Q: Which surface of the target does this binder cover?

A: A mostly helical patch on a nitroreductase domain-containing protein from Fibularhizoctonia psychrophila. It brings together a stretch near the start of the chain and the end of a much later helix.

Q: The binder is a 125-residue nanobody, numbered sequentially and not by an antibody scheme.

Target: MQSARVVLLTGAASQNLWAAVRTEFLATLGDNASAVEMHSAKFDGYAAGFGTVLFFEDQATLDKMAAAFPGVPDGFAAFSQNSTGMLQFAVWTALKAEGLGASLQHHGMAPSVAAAITQQLGISADWKNTAIMPFGVPTAEPGEKTFLPIEERVLDFE

Starting binder: QVQLVESGGGSVQAGGSLRLSCAASGNIFRFALMGWFRQGPGKEREGVASIEIILVDTYYTDSVKGRFTISQDNAKNTIYLQMNSLKPEDTAMYFCAGARGYSKERLDPSKYDYWGRGTQVTVSS

Computed backbone of the complex, before any changes:
Amino acid sequence: MQSARVVLLTGAASQNLWAAVRTEFLATLGDNASAVEMHSAKFDGYAAGFGTVLFFEDQATLDKMAAAFPGVPDGFAAFSQNSTGMLQFAVWTALKAEGLGASLQHHGMAPSVAAAITQQLGISADWKNTAIMPFGVPTAEPGEKTFLPIEERVLDFE
Amino acid sequence: QVQLVESGGGSVQAGGSLRLSCAASGNIFRFALMGWFRQGPGKEREGVASIEIILVDTYYTDSVKGRFTISQDNAKNTIYLQMNSLKPEDTAMYFCAGARGYSKERLDPSKYDYWGRGTQVTVSS
């Protein structure tokens, strides 16, 4: 069974999605004016892109799989997260091959944001949002990064 | 607390035009759907037009297709109803409405949670 679900929004639909996500997410920040200001600028950037890919895992499908294989408790939750991560990376790579930039956003981890997304798009509440990927023409180079030594992250045994 | 306020009603002769506005006191992006409904004398309230706020898809009752256009202005948190080629049977009190949750019955008044007070449209022969 395939648990992954995807919604592609472009143009005005993408801009309107980000206005809805912004509305719900900023409400979760309460009276924290500096956090509201910081996130507000980021939402402007997400809304300005060409489009947005929404990633979901269908909990109804995962529940059926878990019921069919009861000897693997909690396994399907892990399999689901691994699978959606691979799909997200595949989509990101395909967009890069088209000359587009993208980022992964996780505002749907807030329950009120996740609910607003499914309610306002008229899709099943069983679709659990795993990521929101705005994409478009890149406007900047990635910032410089620092890395832990590879020896601390990769072990090689013979 | 979201309030919906209609304006733009009035009297017009058949064949004329009017544009209704519905300003939301808050943010329209809290709604899945917004729409226009009308109630004529001695009649039940009926759906006229609705719009999906994120997808901008529109829906119309058959009697107004081609004559009425619903639209949204995101910056003003307002929806509009452009009514052209008006007929006497369009005479009604027109109400703006909003729904927080999506419904496939996009013109069913029972699916809408927030209502304005209405604006009168009168079309004379």

What holds them together?

A: All structures and binding effects here are computed predictions, not measurements. In the binder's CDR1, F29 lies against target N16, A19 and A20 and makes a backbone hydrogen bond to target Q120. Binder N27 and R30 meet target T23, and binder A32 rests on Q120. I53 and I54 in CDR2 and N74 in the framework hydrogen-bond to target N16, while Y102 in CDR3 pairs its backbone with that of target Q119.

Q: The starting binder is our first working design. How would you classify the mutation I54V: enhancing, neutral or detrimental?

A: Strongly detrimental, by prediction. Besides its backbone hydrogen bond, I54 fits against target N16, L17 and L121. With valine, the binder has no reliable placement. Valine is one carbon smaller, which suggests that a close fit against those leucines matters.

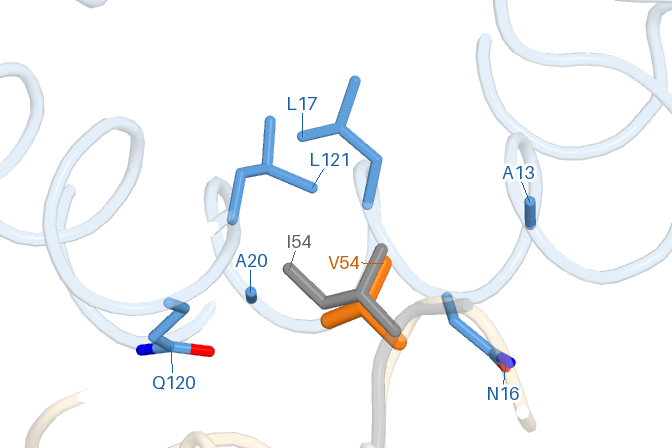
I54V overlaid on the earlier pose, with the old side chain gray, the new one orange and target residues, including N16, L17 and L121, blue. Throughout, dashed lines are the polar contacts of just the one model drawn; some don't hold up in repeat predictions, and the text doesn't count them.

Q: What is your verdict on R30Y/Y102L: a help, a hindrance or neither?

A: A large predicted hindrance. Binder R30 rests on target T23, whereas tyrosine only grazes target Q120. In CDR3, leucine lies against target Q120, L121 and G122, but the backbone bond to Q119 is gone. Either mutation could be responsible.

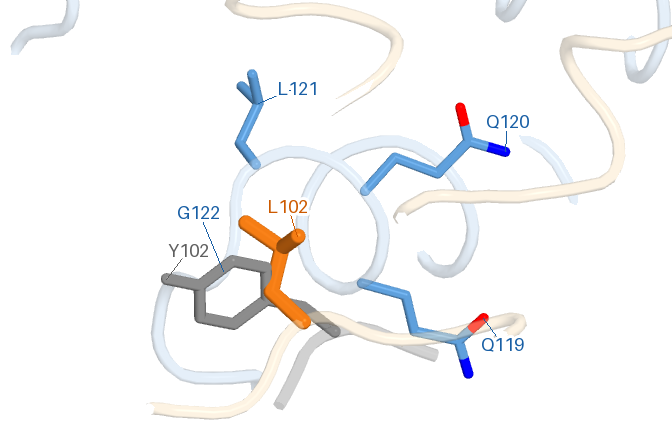
Y102L beside target Q119, Q120, L121 and G122.

Q: Compared with the working design, does the G101K version bind better?

A: Yes, predicted binding improves, and G101K is carried forward. Glycine at this CDR3 position hardly reaches target Q119, while lysine settles against it. The longer side chain probably adds useful contact, and replacing glycine may also steady the loop.

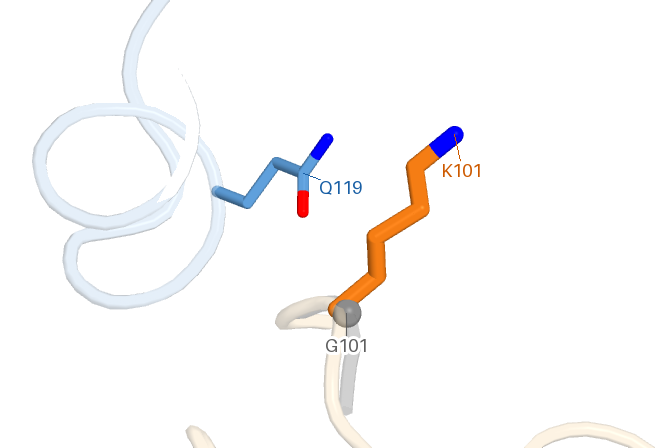
G101K beside target Q119.

Q: Suppose V56E is introduced. What happens to binding?

A: It is predicted to weaken sharply. V56 in CDR2 only brushes target N16, and the glutamate version finds no dependable binding position. So faint a contact does not explain so large a loss.

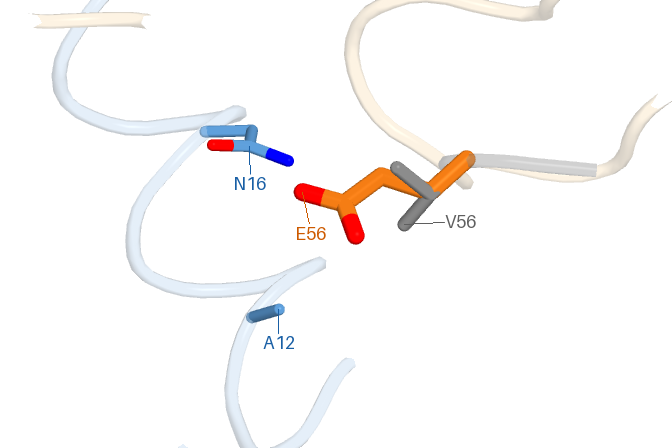
V56E overlaid on the earlier pose, near target A12 and N16.

Q: A quick check on A32G/I53H: gain, loss or wash?

A: A large computed loss. Binder A32 sits against target Q120, and binder I53 makes a backbone hydrogen bond to target N16. With both changed, the binder's placement becomes uncertain, and this round cannot separate their effects.

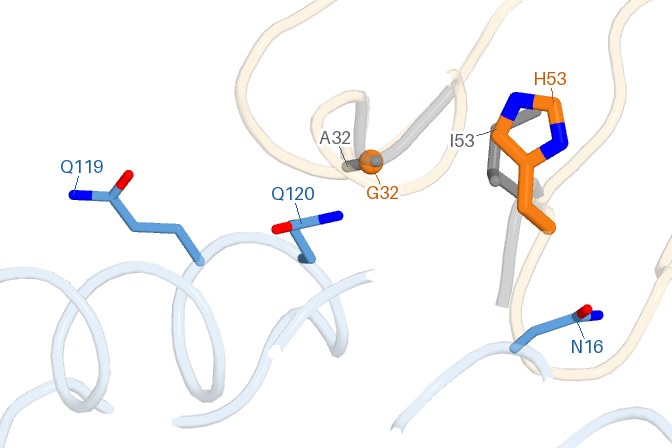
A32G/I53H overlaid on the earlier pose, with target N16, Q119 and Q120.

Q: Is R100K expected to enhance or reduce affinity?

A: It is expected to reduce it greatly. R100 in CDR3 forms a salt bridge with target E24, while lysine merely skims target Q120. Lysine keeps the charge but lacks arginine's reach and broad hydrogen-bonding tip. Losing the bridge with nothing in exchange is a plausible cause.

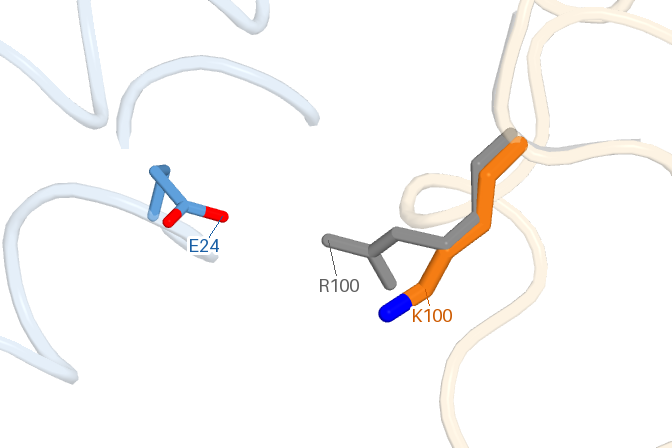
R100K beside target E24.

Q: How does Y102Q classify: enhancing, neutral or detrimental?

A: Neutral in the prediction, so the working design keeps Y102. Glutamine preserves the backbone bond to target Q119 and the contact with G122, and adds one with L121. A bond between backbones needs no aromatic ring, which may explain the tolerance.

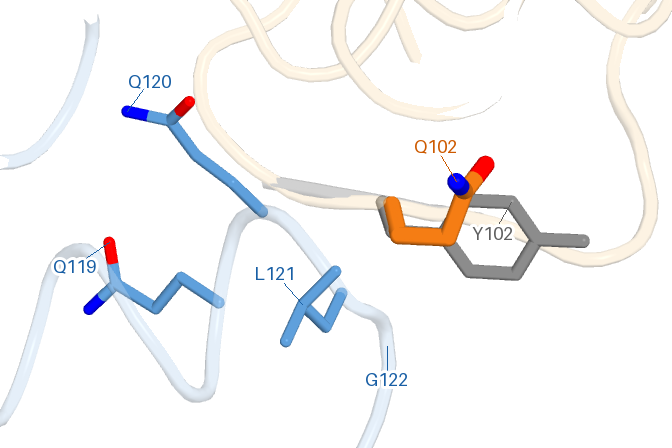
Y102Q beside target Q119, Q120, L121 and G122.

Q: And your verdict on A32G alone: help, hindrance or neither?

A: A major hindrance to modelled binding. Glycine removes the methyl group that rests on target Q120, and no convincing complex emerges. Lost packing or a looser CDR1 could be the reason. A32G is enough to account for the earlier A32G/I53H result, leaving the effect of I53H unknown.

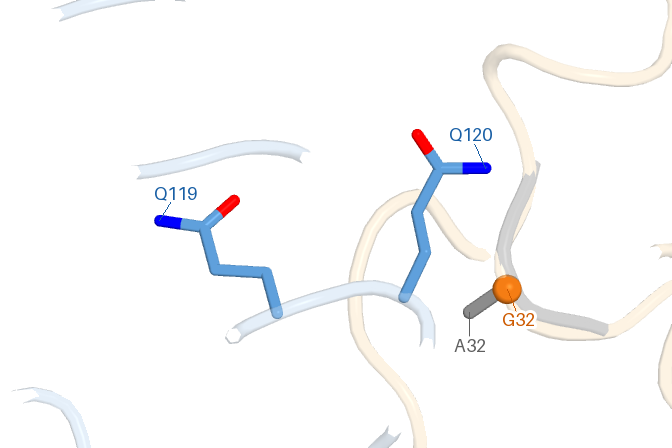
A32G overlaid on the earlier pose, with target Q119 and Q120.

Q: Does F29W/L55I improve on the working design?

A: No, predicted binding declines steeply. Binder F29 lies across target N16, A19 and A20, while L55 in CDR2 lightly touches target L9, A13 and L121. The variant cannot be placed with confidence. Tryptophan may be too bulky here, though the second mutation could contribute.

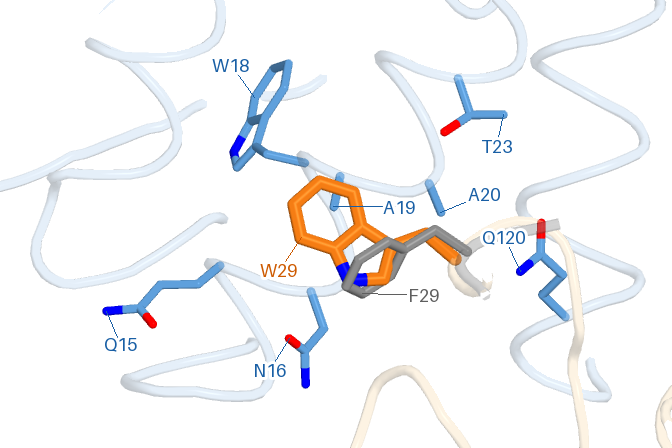
F29W overlaid on the earlier pose, with target residues including N16, A19, A20 and Q120.

Q: Suppose the binder carries R30S. What happens then?

A: Little change is predicted, and R30 stays. Arginine leans on target T23, while serine only just reaches T23 and Q120. That packing therefore seems dispensable in this design.

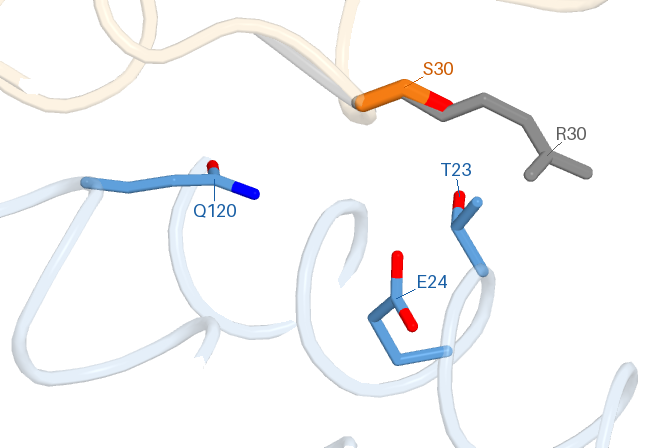
R30S beside target T23, E24 and Q120.

Q: R30F/R100K: gain, loss or wash?

A: A heavy predicted loss. The two binder arginines contact target T23 and E24 respectively, and without them no trustworthy arrangement appears. R100K alone already costs this working design a great deal, so the round says little about phenylalanine.

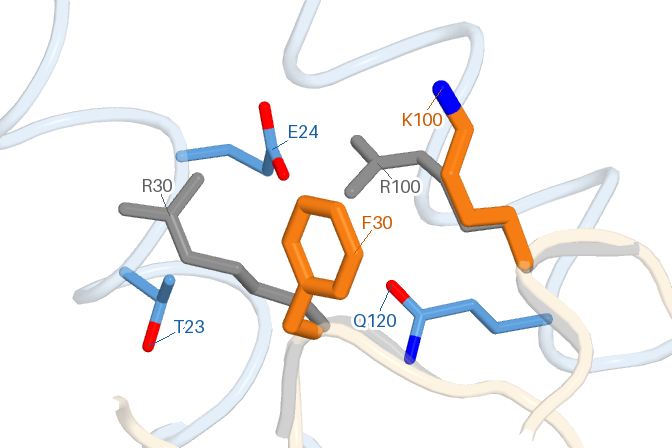
R30F/R100K overlaid on the earlier pose, with target T23, E24 and Q120.

Q: Should we expect F29L/K101D to raise or lower affinity?

A: It is expected to lower it substantially. Leucine removes the flat ring over target A19 and A20, and aspartate puts a short acid where lysine lies along target Q119. The binding position becomes unclear. Both changes could cost packing, but neither is isolated.

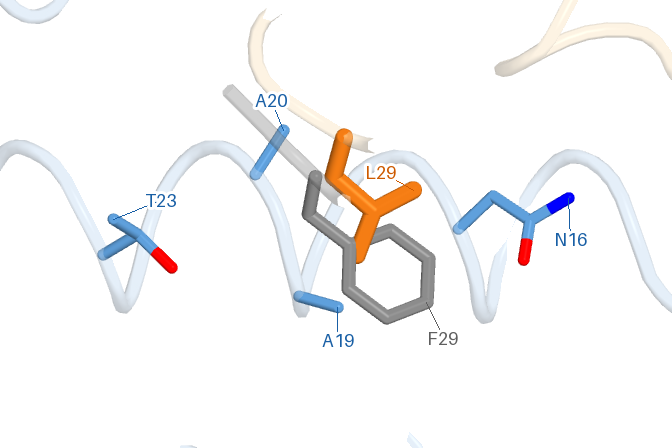
F29L beside target N16, A19, A20 and T23.

Q: Is I54R/R100K enhancing, neutral or detrimental?

A: Severely detrimental, as computed, with no settled pose. I54R brings a charge to the oily surface of target L17 and L121, which is probably unfavorable. However, R100K also removes the arginine that pairs with target E24, so the blame cannot be assigned.

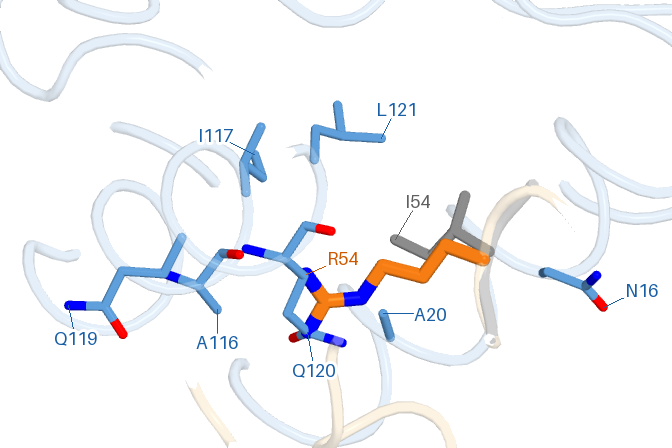
I54R overlaid on the earlier pose, with target residues including N16, A20, Q120 and L121.

Q: Does F29Y/F31G help, hinder or do neither?

A: It greatly hinders predicted binding. Tyrosine adds a hydroxyl to the ring facing target A19 and A20. Binder F31 makes a backbone hydrogen bond to target Q120, and glycine could loosen that part of CDR1. These remain possibilities, since the variant has no reliable pose to inspect.

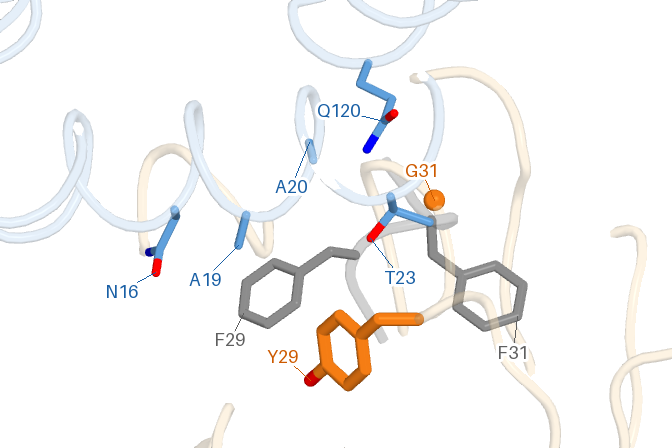
F29Y/F31G overlaid on the earlier pose, with target N16, A19, A20, T23 and Q120.

Q: Against the working design, does F29A/K101S show improved binding?

A: No, modelled binding declines, though less drastically than in the previous round. Binder A29 retains only the contact with target A19, losing N16, A20 and the bond to Q120. Serine scarcely reaches target Q119. Binder N27 gains packing against target T23, apparently too little to make up for two smaller side chains.

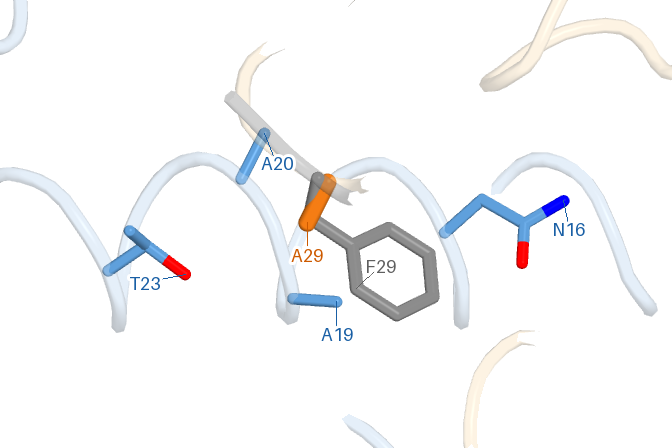
F29A beside target N16, A19, A20 and T23.

Q: Suppose E52R/R100K is introduced. What happens to binding?

A: It is predicted to improve, and both mutations join the working design. E52 in CDR2 has no lasting target contact, but arginine hydrogen-bonds to the backbone of target L121, and binder I54 gains contact with target Q120. K100 gives up the salt bridge to target E24 and only brushes Q119 and Q120.

Since R100K alone is strongly unfavorable in the same background, the credit points to E52R. Target L121 ends a helix, where exposed backbone carbonyls often suit a positively charged donor.

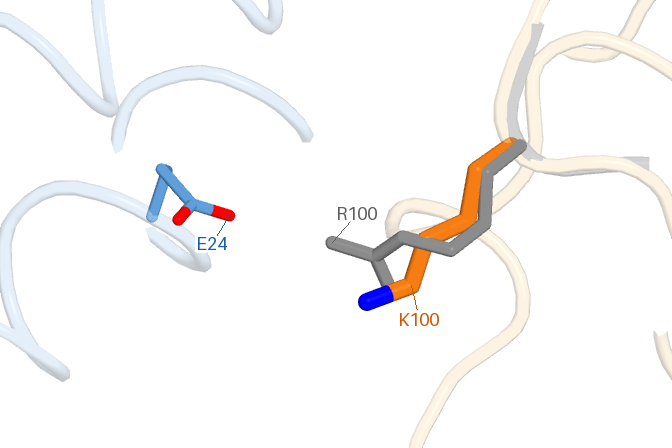
R100K beside target E24.

Q: Is I54F expected to enhance or reduce affinity?

A: A large reduction is expected. Binder I54 now nestles among target N16, L17, Q120 and L121, and phenylalanine leaves the placement in doubt. With valine also faring badly, the site appears to select for shape as well as hydrophobicity.

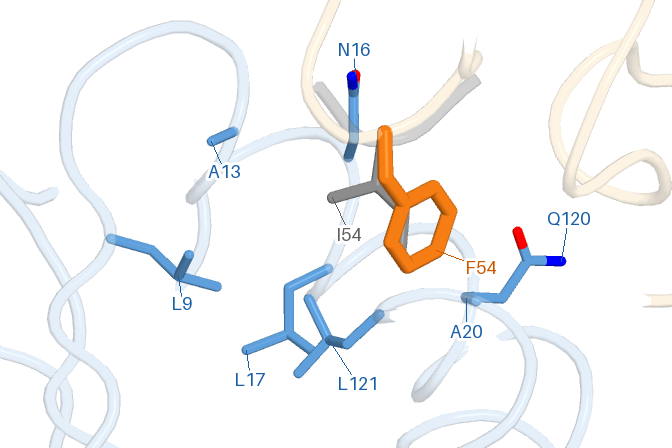
I54F among target residues including N16, L17, Q120 and L121.

Q: How would you classify V56E/D57E?

A: Enhancing, by prediction, so both are kept. Where valine only grazes target N16, binder E56 hydrogen-bonds to it, and a carboxylate is a natural partner for that amide. Neighboring position 57 has no steady target contact before or after.

V56E alone is a large predicted loss in the earlier working design. The difference could come from D57E, from E52R/R100K or from both, and these rounds do not distinguish them.

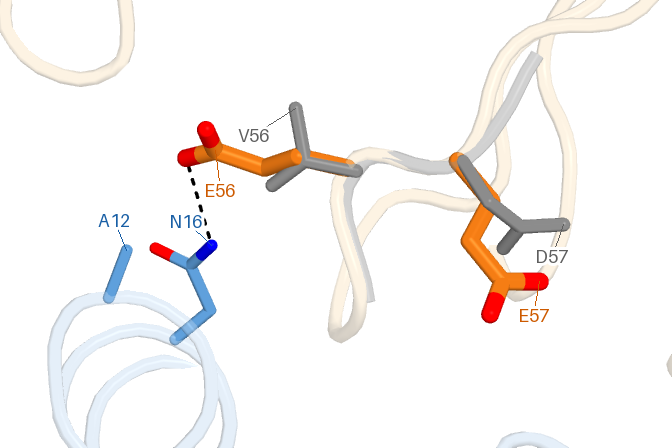
V56E/D57E near target A12 and N16.

Q: Which design comes out best overall?

A: The one carrying E52R/V56E/D57E/R100K/G101K. It is predicted to bind far better than the start, with a confidently modelled interface in which binder R30 now forms a salt bridge with target E24.

Final binder: QVQLVESGGGSVQAGGSLRLSCAASGNIFRFALMGWFRQGPGKEREGVASIRIILEETYYTDSVKGRFTISQDNAKNTIYLQMNSLKPEDTAMYFCAGAKKYSKERLDPSKYDYWGRGTQVTVSS

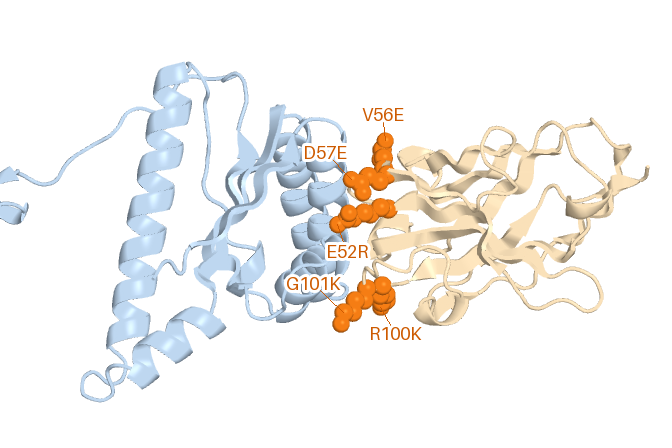
The whole final complex, with the target pale blue, the binder pale orange and side chains that differ from the start as orange spheres.

Q: What does this target want from a binder?

A: The predictions favor closely fitted nonpolar side chains: binder I54 against target L17 and L121, binder A32 against target Q120, and binder F29 over target A19 and A20, although F29 is only ever changed alongside another residue. Around these, they favor hydrogen bonds to target N16 from binder I53, I54, N74 and, in the final context, E56. At the later helix, they favor an arginine at binder position 52 reaching the backbone of target L121, a lysine at 101 along target Q119, and a backbone bond from 102 to that same glutamine.

Serine at binder position 30 and glutamine at 102 are tolerated where tried. The predictions argue against shrinking or enlarging I54, putting glycine at 32, or replacing F29. They also disfavor R100K and V56E as lone mutations, as each appears in an improved design only together with other changes.